The target is archaeal elongation factor 1-beta: MAEVLLTLKIMPASADSDLEVISEGLKSIYSGRFNSVQKEPIGFGIVALKVGFVVTEEEGASERLEEEIKKIEGVGEVEVTASHRLI

The starting binder is a nanobody, numbered sequentially along its chain: QVQLQESGGGLVQPGGSLRLSCIASGRTSIIGMIGWFRQVPGKERTFVSGITLRSDRTYYVNSVKGRFTISRDRAKNTVYLQMNSLKPEDTAVYYCAAVDFSDTKYYWGQGTQVTVSS

The two are predicted to dock like this:
Amino acid sequence: MAEVLLTLKIMPASADSDLEVISEGLKSIYSGRFNSVQKEPIGFGIVALKVGFVVTEEEGASERLEEEIKKIEGVGEVEVTASHRLI
Amino acid sequence: QVQLQESGGGLVQPGGSLRLSCIASGRTSIIGMIGWFRQVPGKERTFVSGITLRSDRTYYVNSVKGRFTISRDRAKNTVYLQMNSLKPEDTAVYYCAAVDFSDTKYYWGQGTQVTVSS
């Protein structure tokens, strides 16, 4: 099956959320393969995470990934911002 | 290209309430988040509360959680800050601010004074 690199924006649950706790949680996700994480300041003293995950191209793959990520301590909002099919 | 106009400040006693309003106009489609900062004379502006315009996710500094509520009226391009259980340490000039997520550019209102005093 083809694989897809998903790029996600993860908003913390609060301005004081521990981004390291969130980053560690991302490495334990089962719904996809962790690819990358980088901090993305968005203003208001809030830092989002720009995250890459590889999933198999199948119905519901991104939804399962998003749901699992939302359960990580300190995660507020998860949004898929880009998708690239891997050859 | 974004203009912000605050209102609703004033003088109240401790334990009182105020509601601040911020009306956004101009190219409001570029705004990712609107919220409030406050500034005490001689100090830098500090974050109070914000709301994301795509999904209405709310953020608060710890000192105001449970007392302040941010909300908005989409039809009027207006963001509100309901401030309950006000304390003397809440005394400040409150600035409405908007941020464009694409380049982290801030737009500011002129500020509205909130004074909490016996």

Every structure and binding outcome described here comes from computational prediction, not measurement.

The first variant combines Gly35→Ala in CDR1 with Arg54→Gly in CDR2, and its predicted binding is reduced. In the starting design, Gly35 grazes target Phe44, and Arg54 forms a salt bridge with target Glu79. The variant cannot be placed reliably on the target, so crowding by the new methyl group and loss of the charge pair are both possible causes. The starting design remains the reference, the best design so far.

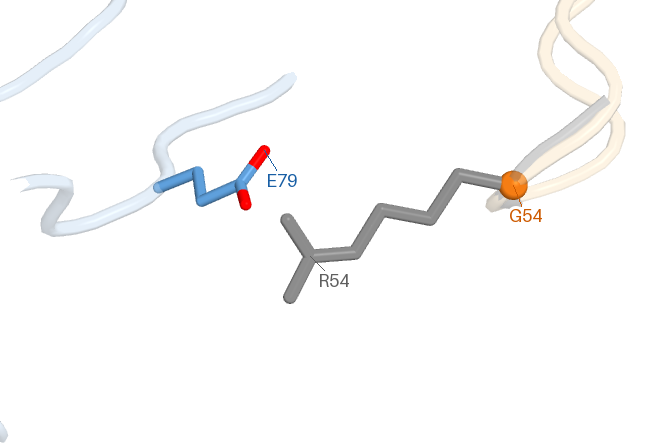
Arg54→Gly near target Glu79, with the variant laid onto the earlier pose; close-ups show old side chains in gray, new ones in orange and target residues in blue. Dashes in these pictures mark polar contacts in a single prediction; the text goes by what most predictions agree on, which may be fewer bonds.

With Phe101→Ser in CDR3, predicted binding is improved. The phenyl ring rests against target Ile42, whereas serine only brushes target Pro41. The binder shifts: its Met33 reaches target Gly43 and its Phe47 meets target Ala15 and Ile46, while its Arg54 and Ser55 lose their bonds to target Glu79 and Glu77, respectively. Removing the ring may let the whole binding face settle more favorably. This variant becomes the reference.

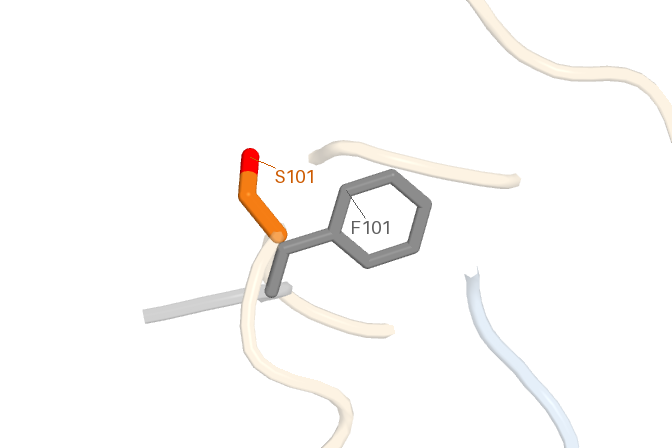
Phe101→Ser, with the old binder laid onto the new pose and no target residue near enough to draw.

Tyr59→Trp in CDR2 and Val99→Leu in CDR3 together make the nanobody more likely to bind, by the model. Tryptophan keeps the tyrosine's contacts with target Pro12, Ile42 and Ile46 and adds Met11, plausibly because its larger ring covers more of this nonpolar patch. Leucine, like valine, lies against target Gly43 and Phe44. Binder Lys65 exchanges packing for a hydrogen bond with target Ser14, while binder Asp103 loses its hold on target Gly43 and the Phe44 backbone. Neither replacement can be credited alone, and both enter the reference.

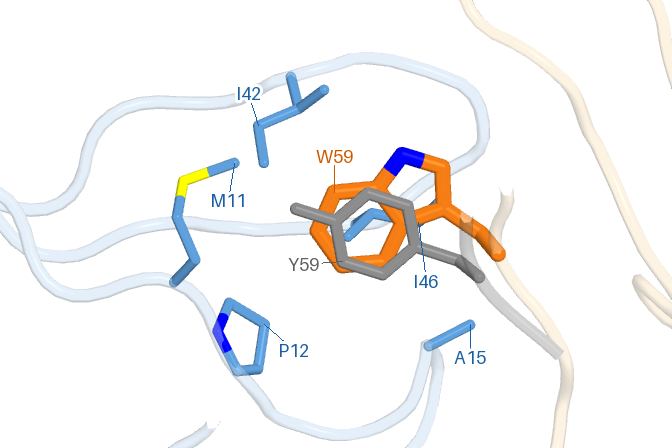
Tyr59→Trp among target Met11, Pro12, Ala15, Ile42 and Ile46.

Arg54→Ser leaves predicted binding essentially unchanged. Since the shift in pose, the arginine has had no lasting partner on the target, and serine finds none either. The value of a side chain evidently has to be judged in the current pose. The reference keeps Arg54.

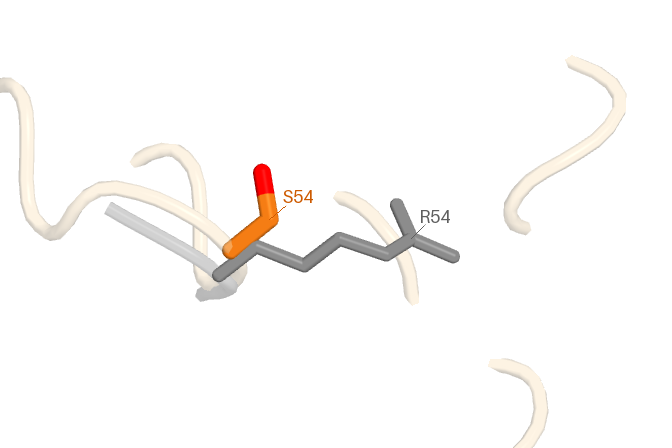
Arg54→Ser, with no target residue near enough to draw.

After Met33→Leu in CDR1, predicted binding is greatly reduced. Methionine lies along target Ile42, Gly43 and Phe44, but leucine reaches only the last two. Binder Trp59 also loses target Pro12, and binder Lys65 its hydrogen bond to target Ser14. The two side chains are similarly hydrophobic, so shape probably matters: a flexible, unbranched chain can follow a surface that a branched one cannot. Met33 stays.

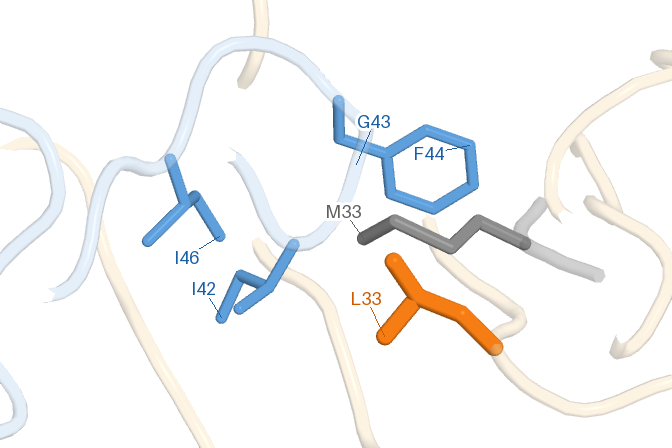
Met33→Leu beside target Ile42, Gly43, Phe44 and Ile46.

A variant carrying Arg57→Leu and Trp59→Phe, both in CDR2, is less likely to bind, by the model. Arg57 leans on target Met11 and pairs with the charge of target Glu77; leucine instead meets target Ala13 and Gly76. Phenylalanine retains target Met11 and Ile46 and gains Ser14, but gives up Pro12 and Ile42. The pose moves, bringing binder Thr52 and Arg54 to target Glu77 but drawing binder Phe47 off target Ala15 and Ile46. The missing salt bridge and the smaller ring may both contribute, and neither replacement is kept.

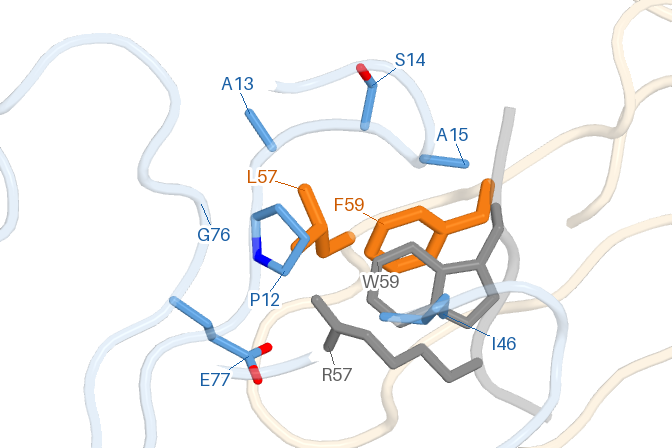
Trp59→Phe and Arg57→Leu, with target Pro12 to Ala15, Ile46, Gly76 and Glu77.

For Asp103→His with Tyr106→Ile, both in CDR3, predicted binding is about the same. Aspartate only skims target Pro41 to Gly43, whereas histidine settles against Pro41 and Ile42 and hydrogen-bonds to the latter's backbone. Isoleucine takes over the tyrosine's contact with target Phe44. The added contacts bring no evident benefit, for reasons the structure does not reveal, and the reference stands.

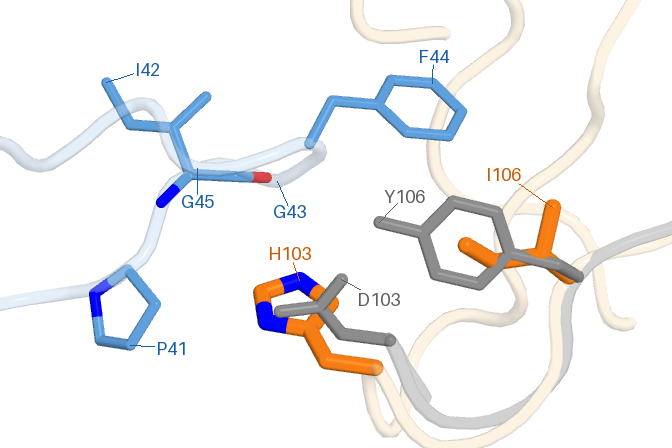
Asp103→His and Tyr106→Ile along target Pro41 to Gly45.

Pairing Ser102→Gly with Tyr106→Ile makes no appreciable difference to predicted binding. Position 102 has no stable target contact with either residue, and Ile106 again adjoins target Phe44. Binder Lys65 gains some packing against target Ser14, to no apparent effect. The pair is not carried forward.

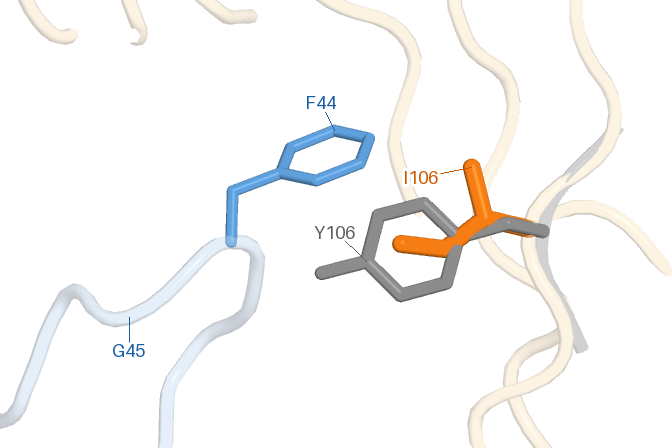
Tyr106→Ile next to target Phe44 and Gly45.

When Ser55→Asn in CDR2 accompanies Ser101→Lys in CDR3, predicted binding is effectively unchanged. Neither position engages the target consistently, before or after. The tolerance of a long lysine suggests that the earlier gain at position 101 comes from removing phenylalanine rather than from the smallness of serine. The reference retains both serines.

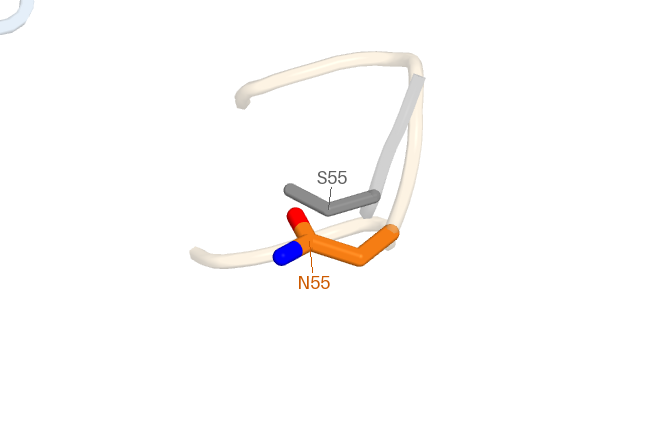
Ser55→Asn, with no target residue within drawing distance.

Gly35→Lys makes the nanobody far less likely to bind, by the model. Glycine sits at the very edge of target Phe44, and with lysine no dependable pose emerges. Both variants that add a side chain here lose a well-defined complex, which suggests that the target's ring needs the space glycine leaves open. Gly35 is retained.

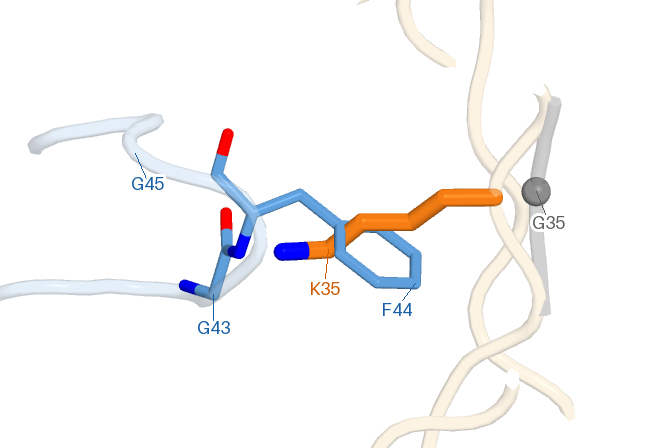
Gly35→Lys by target Gly43, Phe44 and Gly45, with the variant laid onto the earlier pose.

With Ile34→Thr in CDR1 and Trp59→Tyr in CDR2, predicted binding is sharply reduced. Ile34 makes only glancing contact with target Phe44, while Trp59 spans target Met11, Pro12, Ile42 and Ile46. The variant's placement is too uncertain for contacts to be read. Tyrosine supports a defined pose in earlier designs, so a polar residue at position 34 may be unsettling the binder, but the two effects are not separated. The reference is kept.

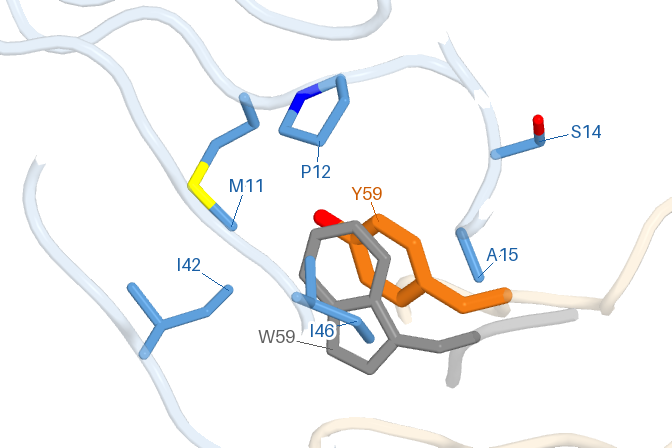
Trp59→Tyr amid target Met11, Pro12, Ser14, Ala15, Ile42 and Ile46.

The combination of Ile34→Gln and Asp103→Tyr greatly reduces predicted binding. Glutamine grazes target Phe44 just as isoleucine does, and tyrosine gains packing against target Lys9, Met11 and Ile42. In the binder's framework, however, Asn62 and Lys65 lose their hydrogen bonds to target Asp16 and Ser14, respectively. Those losses, or a structural need for a hydrophobic residue at position 34, may outweigh the new packing. Neither replacement is adopted.

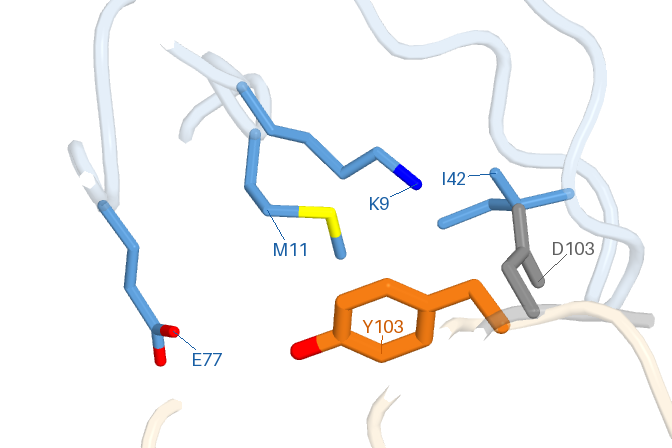
Asp103→Tyr with target Lys9, Met11, Ile42 and Glu77, the old binder laid onto the new pose.

Met33→Phe together with Trp59→Val gives a variant that is much less likely to bind, by the model. In the reference, these residues between them cover target Met11, Pro12, Ile42 to Phe44, and Ile46; the variant has no trustworthy pose. A rigid ring may fit poorly in place of methionine, and valine is probably too small to substitute for tryptophan. Both are set aside.

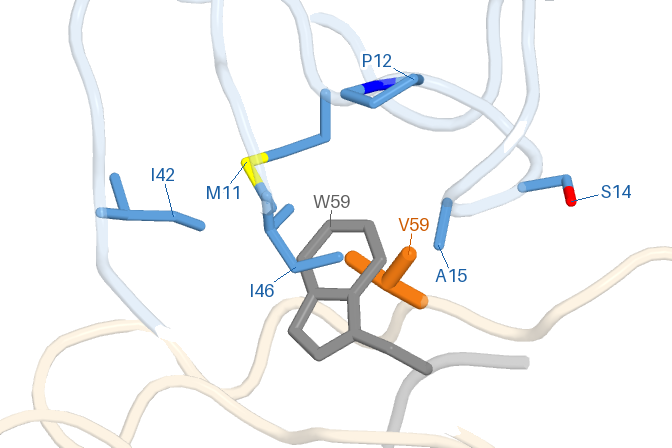
Trp59→Val facing target Met11, Pro12, Ser14, Ala15, Ile42 and Ile46.

On combining Thr52→Val in CDR2 with Ser101→Lys, predicted binding is improved. Threonine has no persistent target contact, whereas valine, with a methyl in place of the hydroxyl, lightly touches target Ile42. Lys101 remains without a partner, and binder Trp59 extends its contacts to target Ser14 and Ala15. A more nonpolar neighbor for target Ile42 is a plausible explanation, particularly as Lys101 appears in an earlier neutral pair, but valine is not tested alone. Both replacements join the reference.

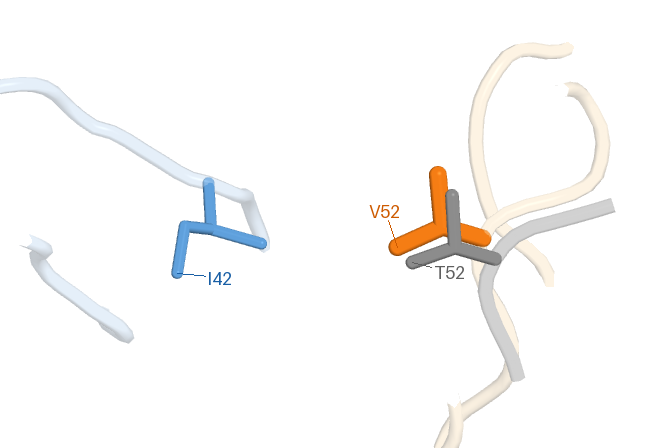
Thr52→Val beside target Ile42.

Met33→Ile with Arg57→Phe reduces predicted binding. Isoleucine keeps target Phe44 but loses Gly43. Phenylalanine spreads over target Met11, Ala13, Gly76 and Glu77, yet cannot form the arginine's salt bridge. The binder shifts, and although its Arg54 now pairs with target Glu77, its Phe47 leaves target Ala15 and Ile46 and its Trp59 leaves target Pro12. A substitute charge pair apparently does not make up for the disturbed packing, and the reference stands.

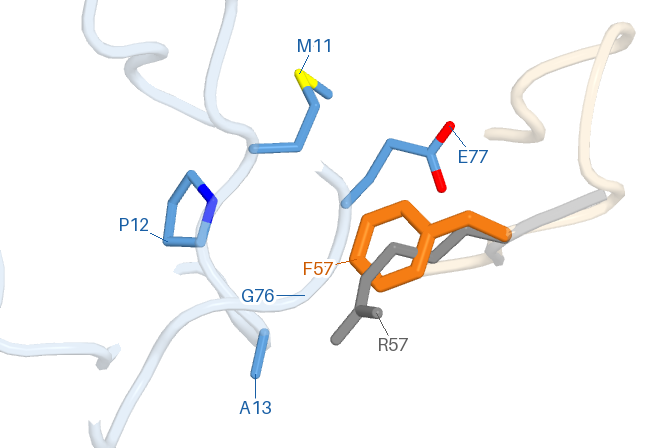
Arg57→Phe with target Met11, Pro12, Ala13, Gly76 and Glu77, the old binder laid onto the new pose.

Made on its own, Tyr106→Ile leaves predicted binding much as it is. Either side chain lies against target Phe44, so this contact seems not to require an aromatic ring or a hydroxyl group. The reference keeps Tyr106.

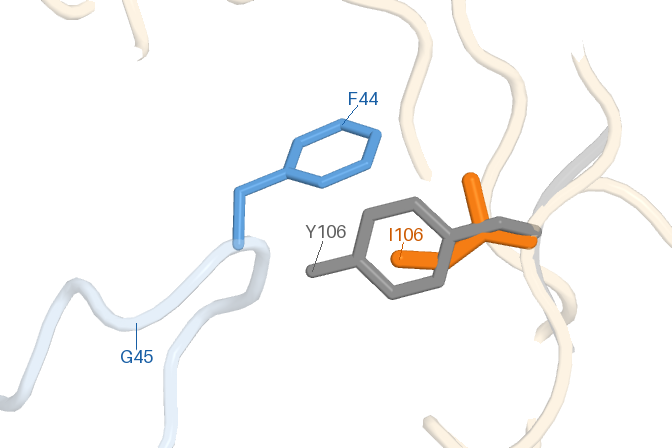
Tyr106→Ile alongside target Phe44 and Gly45.

The best design overall carries Thr52→Val, Tyr59→Trp, Val99→Leu and Phe101→Lys, the last by way of serine. Its predicted binding is greatly improved over the start, and its interface is modelled with confidence.

Its sequence is: QVQLQESGGGLVQPGGSLRLSCIASGRTSIIGMIGWFRQVPGKERTFVSGIVLRSDRTWYVNSVKGRFTISRDRAKNTVYLQMNSLKPEDTAVYYCAALDKSDTKYYWGQGTQVTVSS

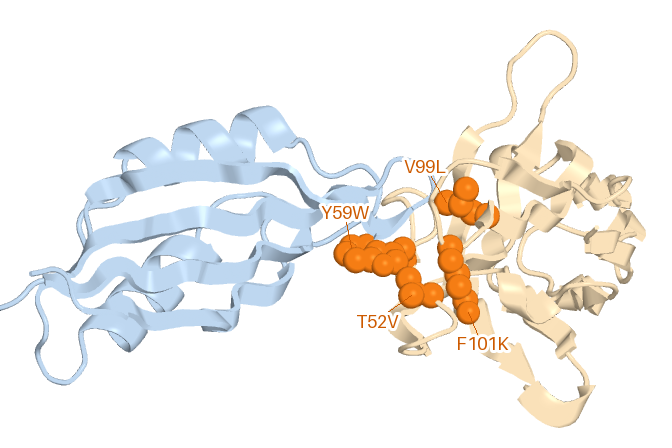
The whole final complex, with the target in pale blue, the binder in pale orange and the side chains that differ from the start as orange spheres.

The predictions favor a binder that surrounds target Phe44 with nonpolar surface, supplied here by Met33, Phe37, Ala97, Leu99 and Tyr106. Flexible methionine is preferred at position 33 and glycine at 35, while tyrosine and isoleucine serve about equally at 106. They also favor a broad aromatic at position 59, where tryptophan bridges the target's Met11 to Ala15 segment and its Ile42 and Ile46, supported by binder Phe47 and perhaps Val52. Polar contacts complete the site: binder Arg57 pairs with target Glu77, binder Asn62 and Lys65 hydrogen-bond to the target's Ala13 to Asp16 loop, and the backbone of binder Tyr60 bonds to that of target Ala15.

The predictions disfavor leucine at binder position 33, lysine at 35 and phenylalanine at 101. On the weaker evidence of paired replacements, they also argue against isoleucine or phenylalanine at 33, polar residues at 34, alanine at 35, uncharged residues at 57 and smaller side chains at 59. Positions 54, 55 and 102 appear tolerant in the adopted pose, and extra contacts from position 103 bring no predicted gain in the variants tried.